Designing a Nanobody Against a Bacillota Glutaredoxin Domain

The target is a glutaredoxin domain-containing protein from Bacillota, and the binder is a 120-residue nanobody.

Target sequence: MKLIMYGTEICPDCVKAKEALMNSKDIELDYRNITDNTATLKEFLSYRDHDELFTQVKEDGRIGIPFFILEDGTKTLEISDFILLDTIEDDNTKNSCSIDGKGHC

Starting nanobody: QVQLQESGGGLVQAGGSLRLSCAASGSTYKLVRSGWYRQAPGKEREFVAGINLLDQTKYADSVKGRFTISRDNDTVYLQMNSLKPEDTAVYYCAARTAYDLLPGGGFAYWGQGTQVTVSS

Predicted structure:
Amino acid sequence: MKLIMYGTEICPDCVKAKEALMNSKDIELDYRNITDNTATLKEFLSYRDHDELFTQVKEDGRIGIPFFILEDGTKTLEISDFILLDTIEDDNTKNSCSIDGKGHC
Amino acid sequence: QVQLQESGGGLVQAGGSLRLSCAASGSTYKLVRSGWYRQAPGKEREFVAGINLLDQTKYADSVKGRFTISRDNDTVYLQMNSLKPEDTAVYYCAARTAYDLLPGGGFAYWGQGTQVTVSS
Repeated sequence: MKLIMYGTEICPDCVKAKEALMNSKDIELDYRNITDNTATLKEFLSYRDHDELFTQVKEDGRIGIPFFILEDGTKTLEISDFILLDTIEDDNTKNSCSIDGKGHC
Repeated sequence: QVQLQESGGGLVQAGGSLRLSCAASGSTYKLVRSGWYRQAPGKEREFVAGINLLDQTKYADSVKGRFTISRDNDTVYLQMNSLKPEDTAVYYCAARTAYDLLPGGGFAYWGQGTQVTVSS
């Protein structure tokens, strides 16, 4: 399955997601690094500024990455919607990028 | 607003089978995760089975090898084989879309439940 991911190497959640996707034999990853150039950043912002998926992200002061677009056009912010991470439930809930302790970049 | 309706519950003898269905309606967005939960009288509701967009499945240990979750578009199924009296409970369907972000990653929508009774 082809999958687009927007992210950056300075986001720990994006690094973990990228590693999981690269280890998946059923995923053909198109990784788009939003800190590589302004064109890629503008692509991401065109989604972030207009799609309802990002309403809560913006209210929370988060970036909204990693961001995934599946081959059928389905958009999600949650990797578990299409890949089971066996250890994610065992890895406790204290991994956080947010000042309120909820996680996610 | 998504509405979930379960069907297929009933009374069955131990060792028997039932197939539950959960039909979703009223969704603007695609369901990205669905699952089944159950609650026996005097007990807490417990996870039974879940399925995601790529048909990856997860099961509670108590039902592995006996129950199978599947889906077809907006309908989710639970095939229950080799039923035991301890499987007696109200079974609930649950679902979310990518746009229904809840704290802790929970399900946004729940059905009203369907009774499954397994007699010895």

The site mixes acidic and nonpolar target residues, including Asp51 to Leu53, Asp72 to Thr76 and Asp81 to Leu84, and all three binding loops (CDRs) contact it. Numbering is sequential along each chain, with no antibody scheme. No binder here has been made or tested; structures and outcomes alike are computed.

1. The binder takes serine in place of Arg33 in CDR1 and aspartate in place of Asn52 in CDR2. This variant is predicted to bind far more weakly than the starting design. Both original residues touch target Asp81, and Asn52 also meets Phe82. No reliable pose emerges, but removing positive charge and adding negative charge beside Asp81 plausibly accounts for the loss.

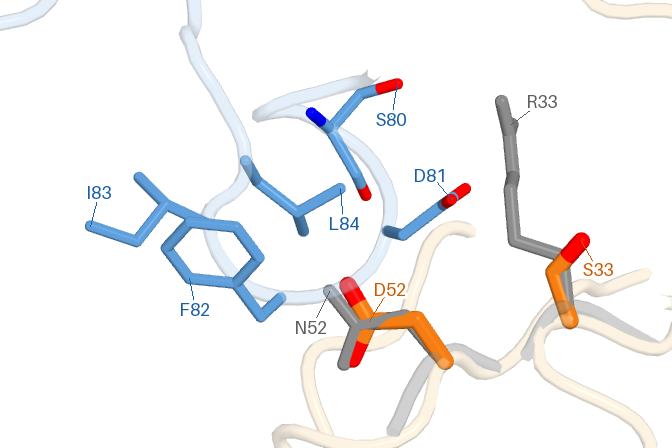
Ser33 and Asp52 overlaid on the earlier pose near target Ser80 to Leu84, with old side chains gray, new ones orange and target residues blue. Throughout, dashed lines are the polar contacts of just the one model drawn; the text counts only contacts that most of the models share.

2. With tyrosine in place of Ala98 in CDR3, the modelled variant looks like a large step backward. Alanine's methyl group rests against target Thr76. The variant cannot be placed with confidence, and the ring may simply need more room than exists.

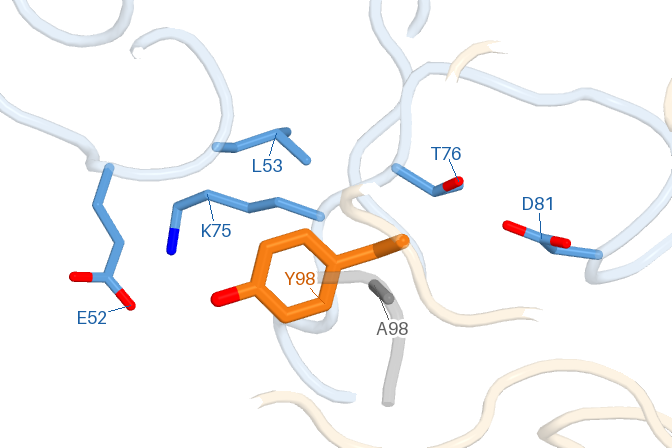
Tyrosine in place of Ala98, near target Lys75, Thr76 and Asp81.

3. Phenylalanine in place of binder Gln56 (CDR2), with glutamate in place of Tyr99 (CDR3), lowers predicted binding. Gln56 lies against target Ile83 and Leu84, hydrogen-bonding to the latter's backbone. Tyr99 hydrogen-bonds to target Asp51 and covers Glu52 and Leu53. The new pose is uncertain; glutamate could repel those acids, while phenylalanine cannot keep the backbone bond.

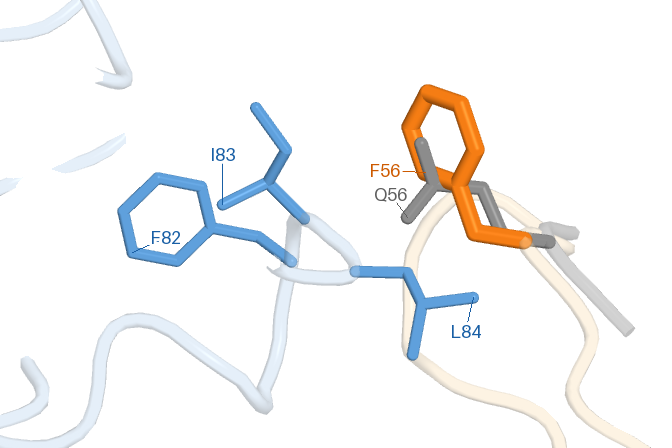
Phenylalanine in place of Gln56, near target Phe82, Ile83 and Leu84.

4. A variant with isoleucine in place of binder Leu53, in CDR2, is expected to bind more strongly. The backbone hydrogen bond to target Asp81 survives, while side-chain contact moves from Asp81 to Thr74 and Phe82, perhaps better partners for a nonpolar group. Binder Leu101 also gains contact with target Leu77. This becomes the best design so far.

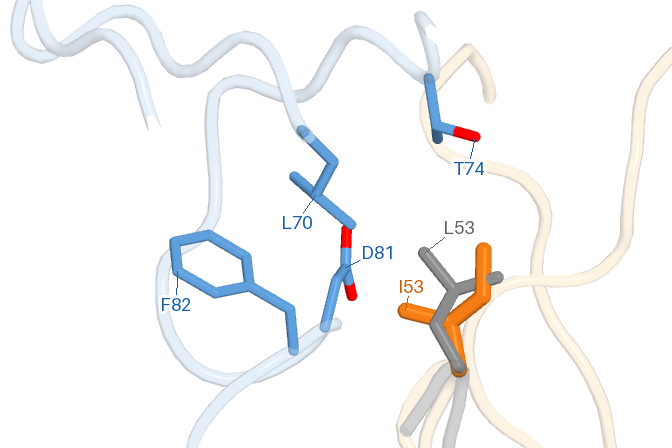
Isoleucine in place of Leu53, among target Leu70, Thr74, Asp81 and Phe82.

5. With histidine in place of Asn52 and methionine in place of Arg96 (CDR3), the prediction is a major setback. Asn52 sits against target Asp81 and Phe82, and Arg96 forms a salt bridge with Asp81. No dependable pose remains. Methionine cannot pair with the acid, and histidine may crowd its neighbors.

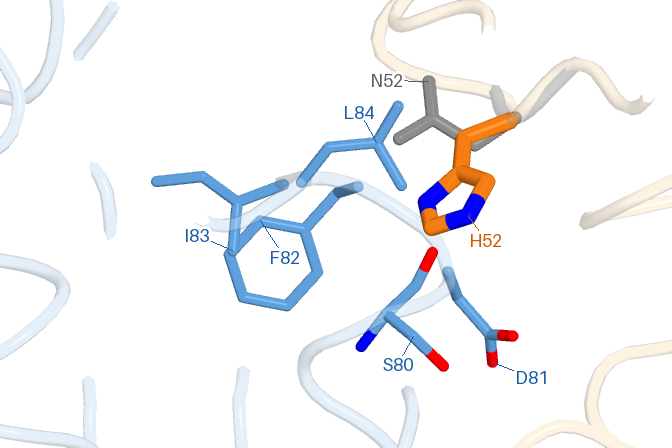
Histidine in place of Asn52, overlaid on the earlier pose near target Ser80 to Leu84.

6. Tyrosine in place of Arg33, with histidine in place of Leu54 (CDR2), sends predicted binding sharply down. In the best design so far, Arg33 touches target Ser80 and forms a salt bridge with Asp81, while Leu54 lies against Met1 and Phe82. The variant's placement is unresolved, and either lost charge or ring bulk could be responsible.

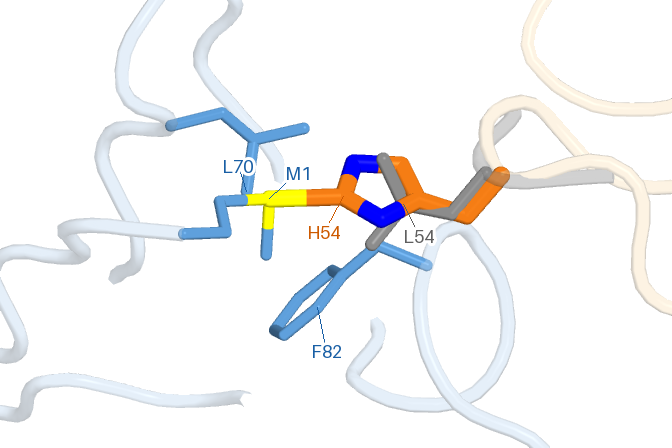
Histidine in place of Leu54, near target Met1, Leu70 and Phe82.

7. Glutamine in place of Arg33 and glycine in place of Tyr99 are expected to weaken binding greatly. The model finds no convincing pose. The pair removes both the charge facing target Asp81 and the ring covering Asp51 to Leu53, so the costs cannot be separated.

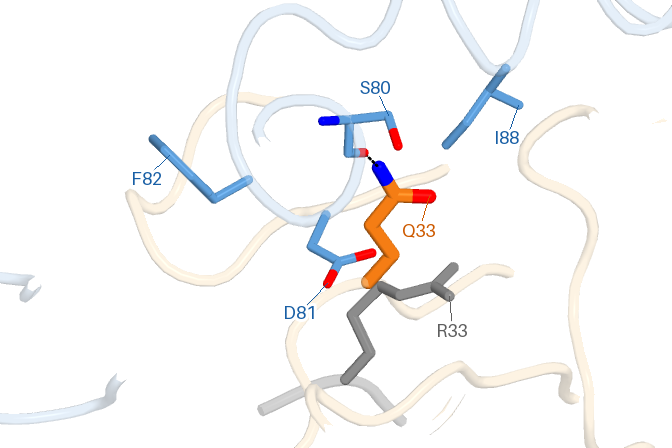
Glutamine in place of Arg33, near target Ser80, Asp81, Phe82 and Ile88.

8. With phenylalanine in place of Tyr99 and lysine in place of Gly104 (CDR3), the modelled variant looks like a step backward. The ring still meets target Glu52 and Leu53 but, lacking a hydroxyl, loses Asp51. Lys104 only grazes target Asp90, where glycine had no steady partner. The pose shifts, moving binder Leu101 from target Leu77 to Gln56. The missing hydrogen bond is one plausible cause.

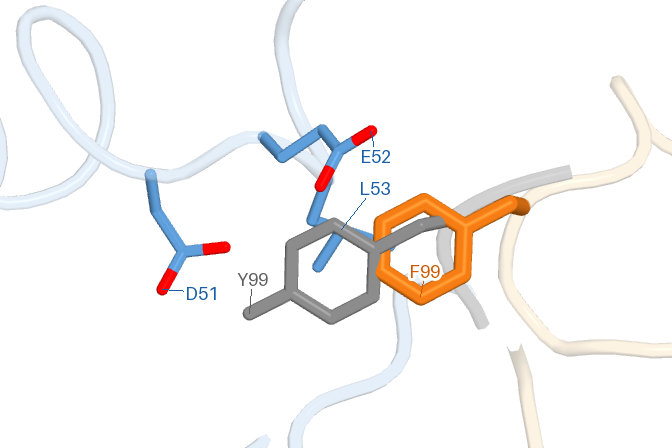
Phenylalanine in place of Tyr99, beside target Asp51, Glu52 and Leu53.

9. Glutamine in place of Arg96 brings computed binding far down and leaves no trustworthy pose. Glutamine is polar but neutral and cannot reproduce the salt bridge to target Asp81. Since this substitution stands alone, it points to Arg96 as an anchor.

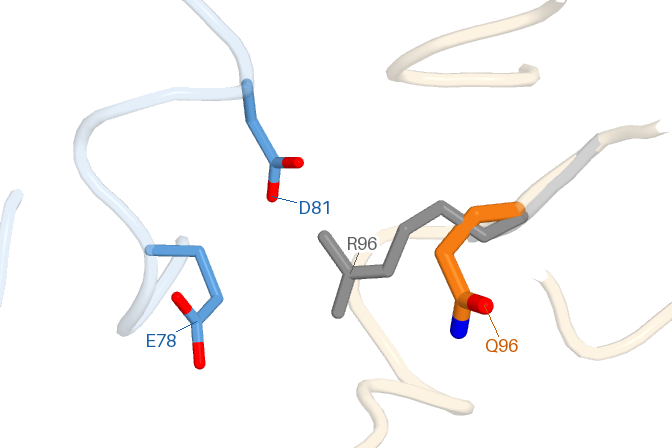
Glutamine in place of Arg96, overlaid on the earlier pose near target Glu78 and Asp81.

10. A variant with serine in place of Leu54 and aspartate in place of Tyr99 is expected to bind far more weakly. Ser54 loses target Met1 but keeps Phe82 and hydrogen-bonds to its backbone. Asp99 gives up tyrosine's contacts and sits near target Glu52, where like charges probably repel. The pose moves, and binder Leu101 leaves target Leu77.

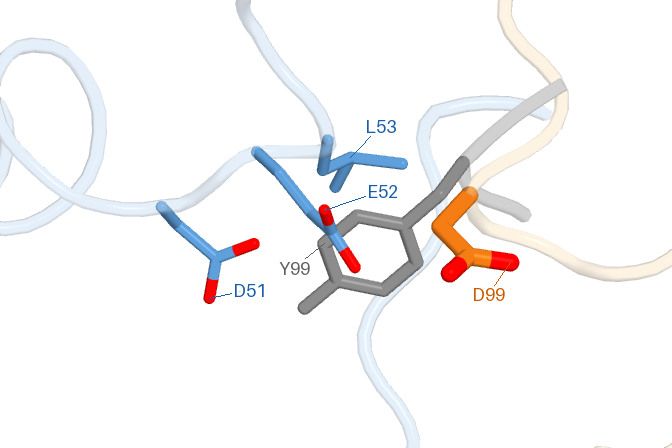
Aspartate in place of Tyr99, beside target Asp51, Glu52 and Leu53.

11. With isoleucine in place of Gly105 in CDR3, the predicted result is a wash. Glycine has no steady contact, and isoleucine merely brushes target Ser80 and Glu89. Binder Leu101 again trades target Leu77 for Gln56 as the pose shifts, suggesting that this exchange need not be costly. The substitution is not kept.

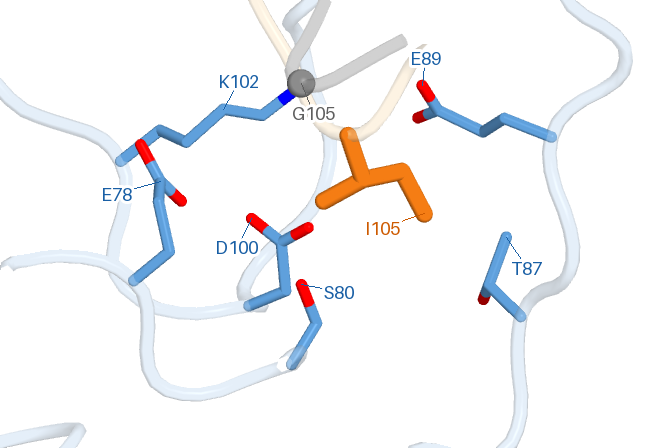
Isoleucine in place of Gly105 near target Glu78, Ser80 and Glu89, with the old binder overlaid on the new pose.

12. Histidine in place of Arg96 lowers predicted binding. Shorter and mostly uncharged, histidine makes only glancing contact with target Asp81. Binder Ile53 gains contact with target Leu70, apparently too little to replace the salt bridge.

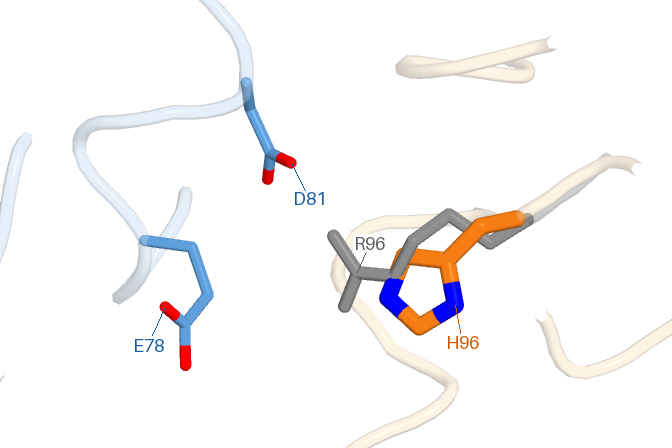
Histidine in place of Arg96, near target Glu78 and Asp81.

13. Glycine in place of Asn52 and valine in place of Ala98 are predicted to give much weaker binding. The pose is again undetermined. Glycine removes the side chain lying against target Asp81 and Phe82, while valine, like tyrosine earlier, may be too bulky beside Thr76.

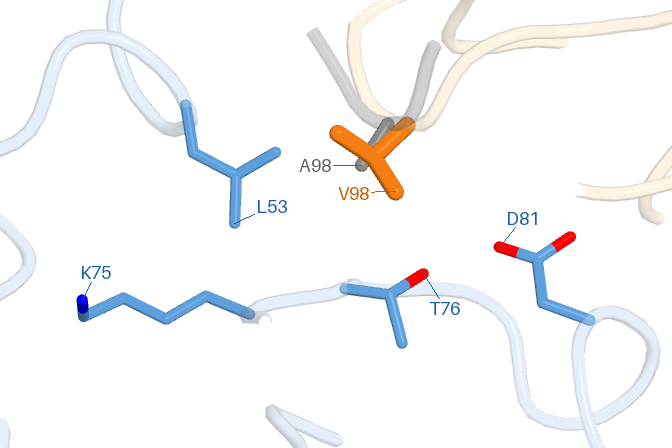
Valine in place of Ala98, near target Lys75, Thr76 and Asp81.

14. With alanine in place of Val32 (CDR1) and proline in place of Ile53, the modelled variant looks far worse and has no credible pose. Alanine offers target Asp81 less surface than valine does. Proline lacks an amide hydrogen and restricts the loop, so it may disrupt the backbone hydrogen bond to that same residue.

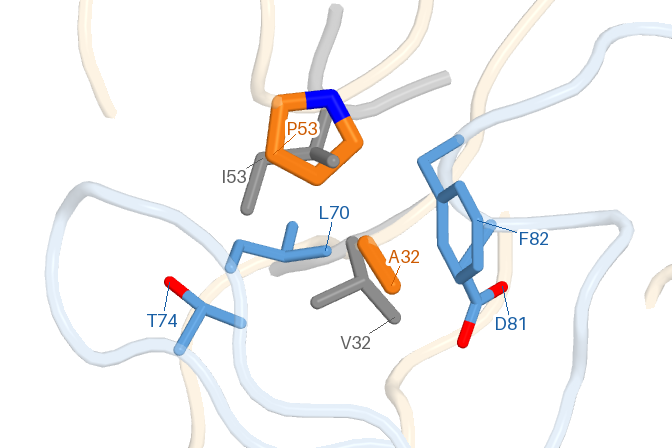
Pro53 and Ala32, near target Leu70, Thr74, Asp81 and Phe82.

15. Lysine in place of Arg33, with asparagine in place of Leu54, leaves predicted binding about level. Lys33 hydrogen-bonds to target Ser80 but loses the Asp81 salt bridge. Asn54 keeps target Met1 and Phe82 and adds a hydrogen bond to the Phe82 backbone. Gain and loss may cancel, or both substitutions may be mild; neither is kept.

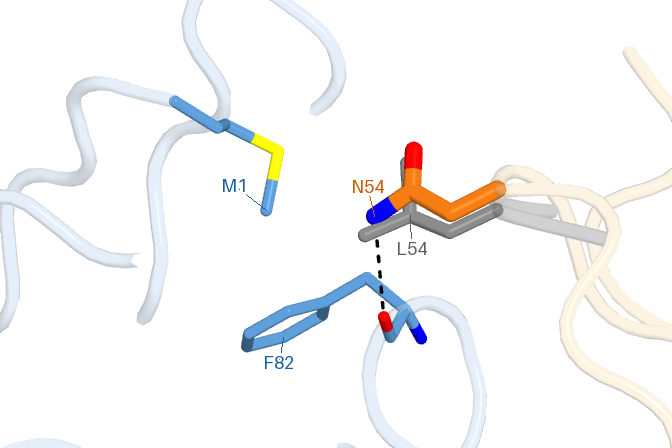
Asparagine in place of Leu54, beside target Met1 and Phe82.

16. A variant with asparagine in place of Arg96 is expected to bind more weakly. The short, neutral side chain has no lasting target contact, again suggesting that Asp81 favors a long, positive partner here. The contacts do not explain why glutamine fares worse still.

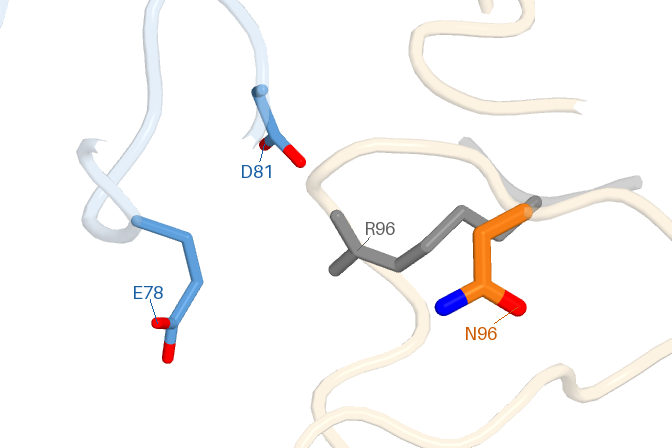
Asparagine in place of Arg96, near target Glu78 and Asp81.

17. With alanine in place of Lys58 (CDR2) and tryptophan in place of Tyr99, the prediction is a large step backward, with no reliable placement. Alanine cannot keep lysine's hydrogen bond to the backbone of target Ile88. Tryptophan is larger than tyrosine and lacks the hydroxyl suited to target Asp51. Either could explain the loss.

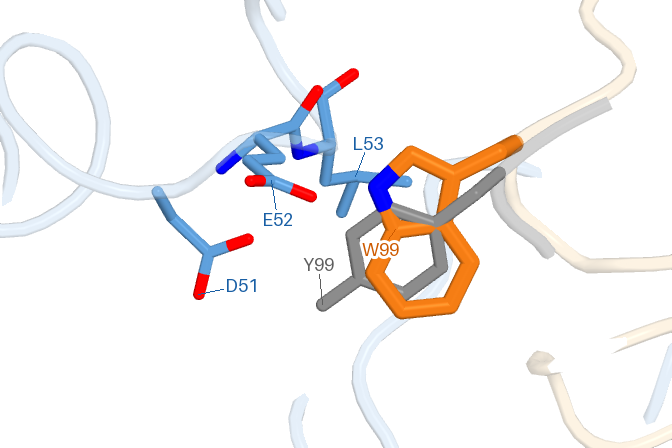
Tryptophan in place of Tyr99, near target Asp51, Glu52 and Leu53.

18. Phenylalanine in place of Tyr29 (CDR1), with glycine in place of Leu101 (CDR3), raises predicted binding. Phe29 rests against target Glu52 without tyrosine's hydrogen bond, and Gly101 gives up target Leu77, only skimming Gln56. Elsewhere, binder Lys58 gains target Leu84, and the Gly105 backbone hydrogen-bonds to target Glu78. A more flexible CDR3 may settle better, though neither substitution is tested alone. Both enter the best design so far.

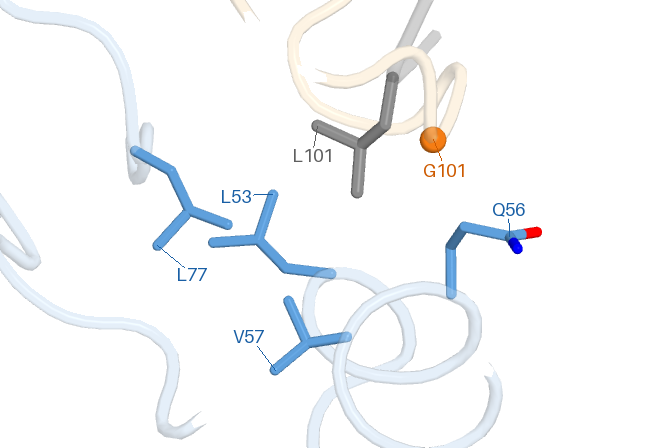
Glycine in place of Leu101, near target Leu53, Gln56, Val57 and Leu77.

19. Lysine in place of binder Gln56 and isoleucine in place of Leu102 (CDR3) are predicted to strengthen binding. Lys56 exchanges glutamine's contacts with target Ile83 and Leu84 for a salt bridge with Asp26. Ile102 lightly touches target Glu78, where leucine had no steady contact, and binder Lys58 gains target Leu85 and Asp86. The charge pair is a plausible contributor, but its effect is not isolated. Both substitutions are kept.

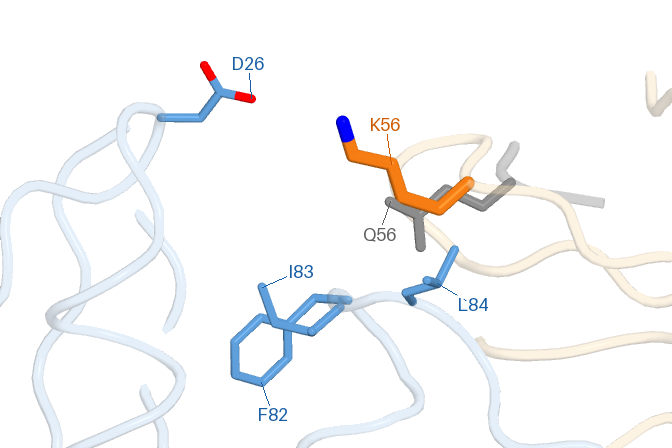
Lysine in place of Gln56, near target Asp26, Phe82, Ile83 and Leu84.

This last variant is the best overall, carrying Phe29, Ile53, Lys56, Gly101 and Ile102. It is predicted to bind far better than the start, with a confidently modelled interface.

Final nanobody: QVQLQESGGGLVQAGGSLRLSCAASGSTFKLVRSGWYRQAPGKEREFVAGINILDKTKYADSVKGRFTISRDNDTVYLQMNSLKPEDTAVYYCAARTAYDGIPGGGFAYWGQGTQVTVSS

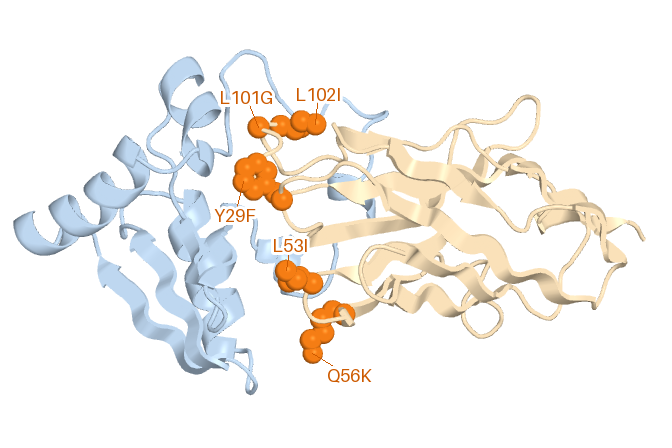
The final complex, with the target pale blue, the binder pale orange and side chains that differ from the start as orange spheres.

The predictions favor a binder organized around target Asp81. Binder Arg96 and Arg33 form salt bridges with it, Val32 and Asn52 lie against it, and Ile53 hydrogen-bonds to it through the backbone while touching Phe82. Arginine at 96 has the clearest support, whereas lysine at 33 is tolerated alongside asparagine at 54. Farther out, binder Lys30 and Lys56 pair with target Asp72 and Asp26, and Lys58 lies along Leu85 to Thr87.

The predictions also favor tyrosine at binder position 99, its hydroxyl reaching target Asp51, a small alanine at 98 against Thr76, and leucine or perhaps asparagine at 54 against Met1 and Phe82. Glycines at 104 and 105 offer their backbones to target Glu78. The modelled results argue against neutral replacements for Arg96 and bulk at 98 and, on the weaker evidence of paired substitutions, against losing the positive charge at 33, proline at 53, and acidic side chains at 52 or 99.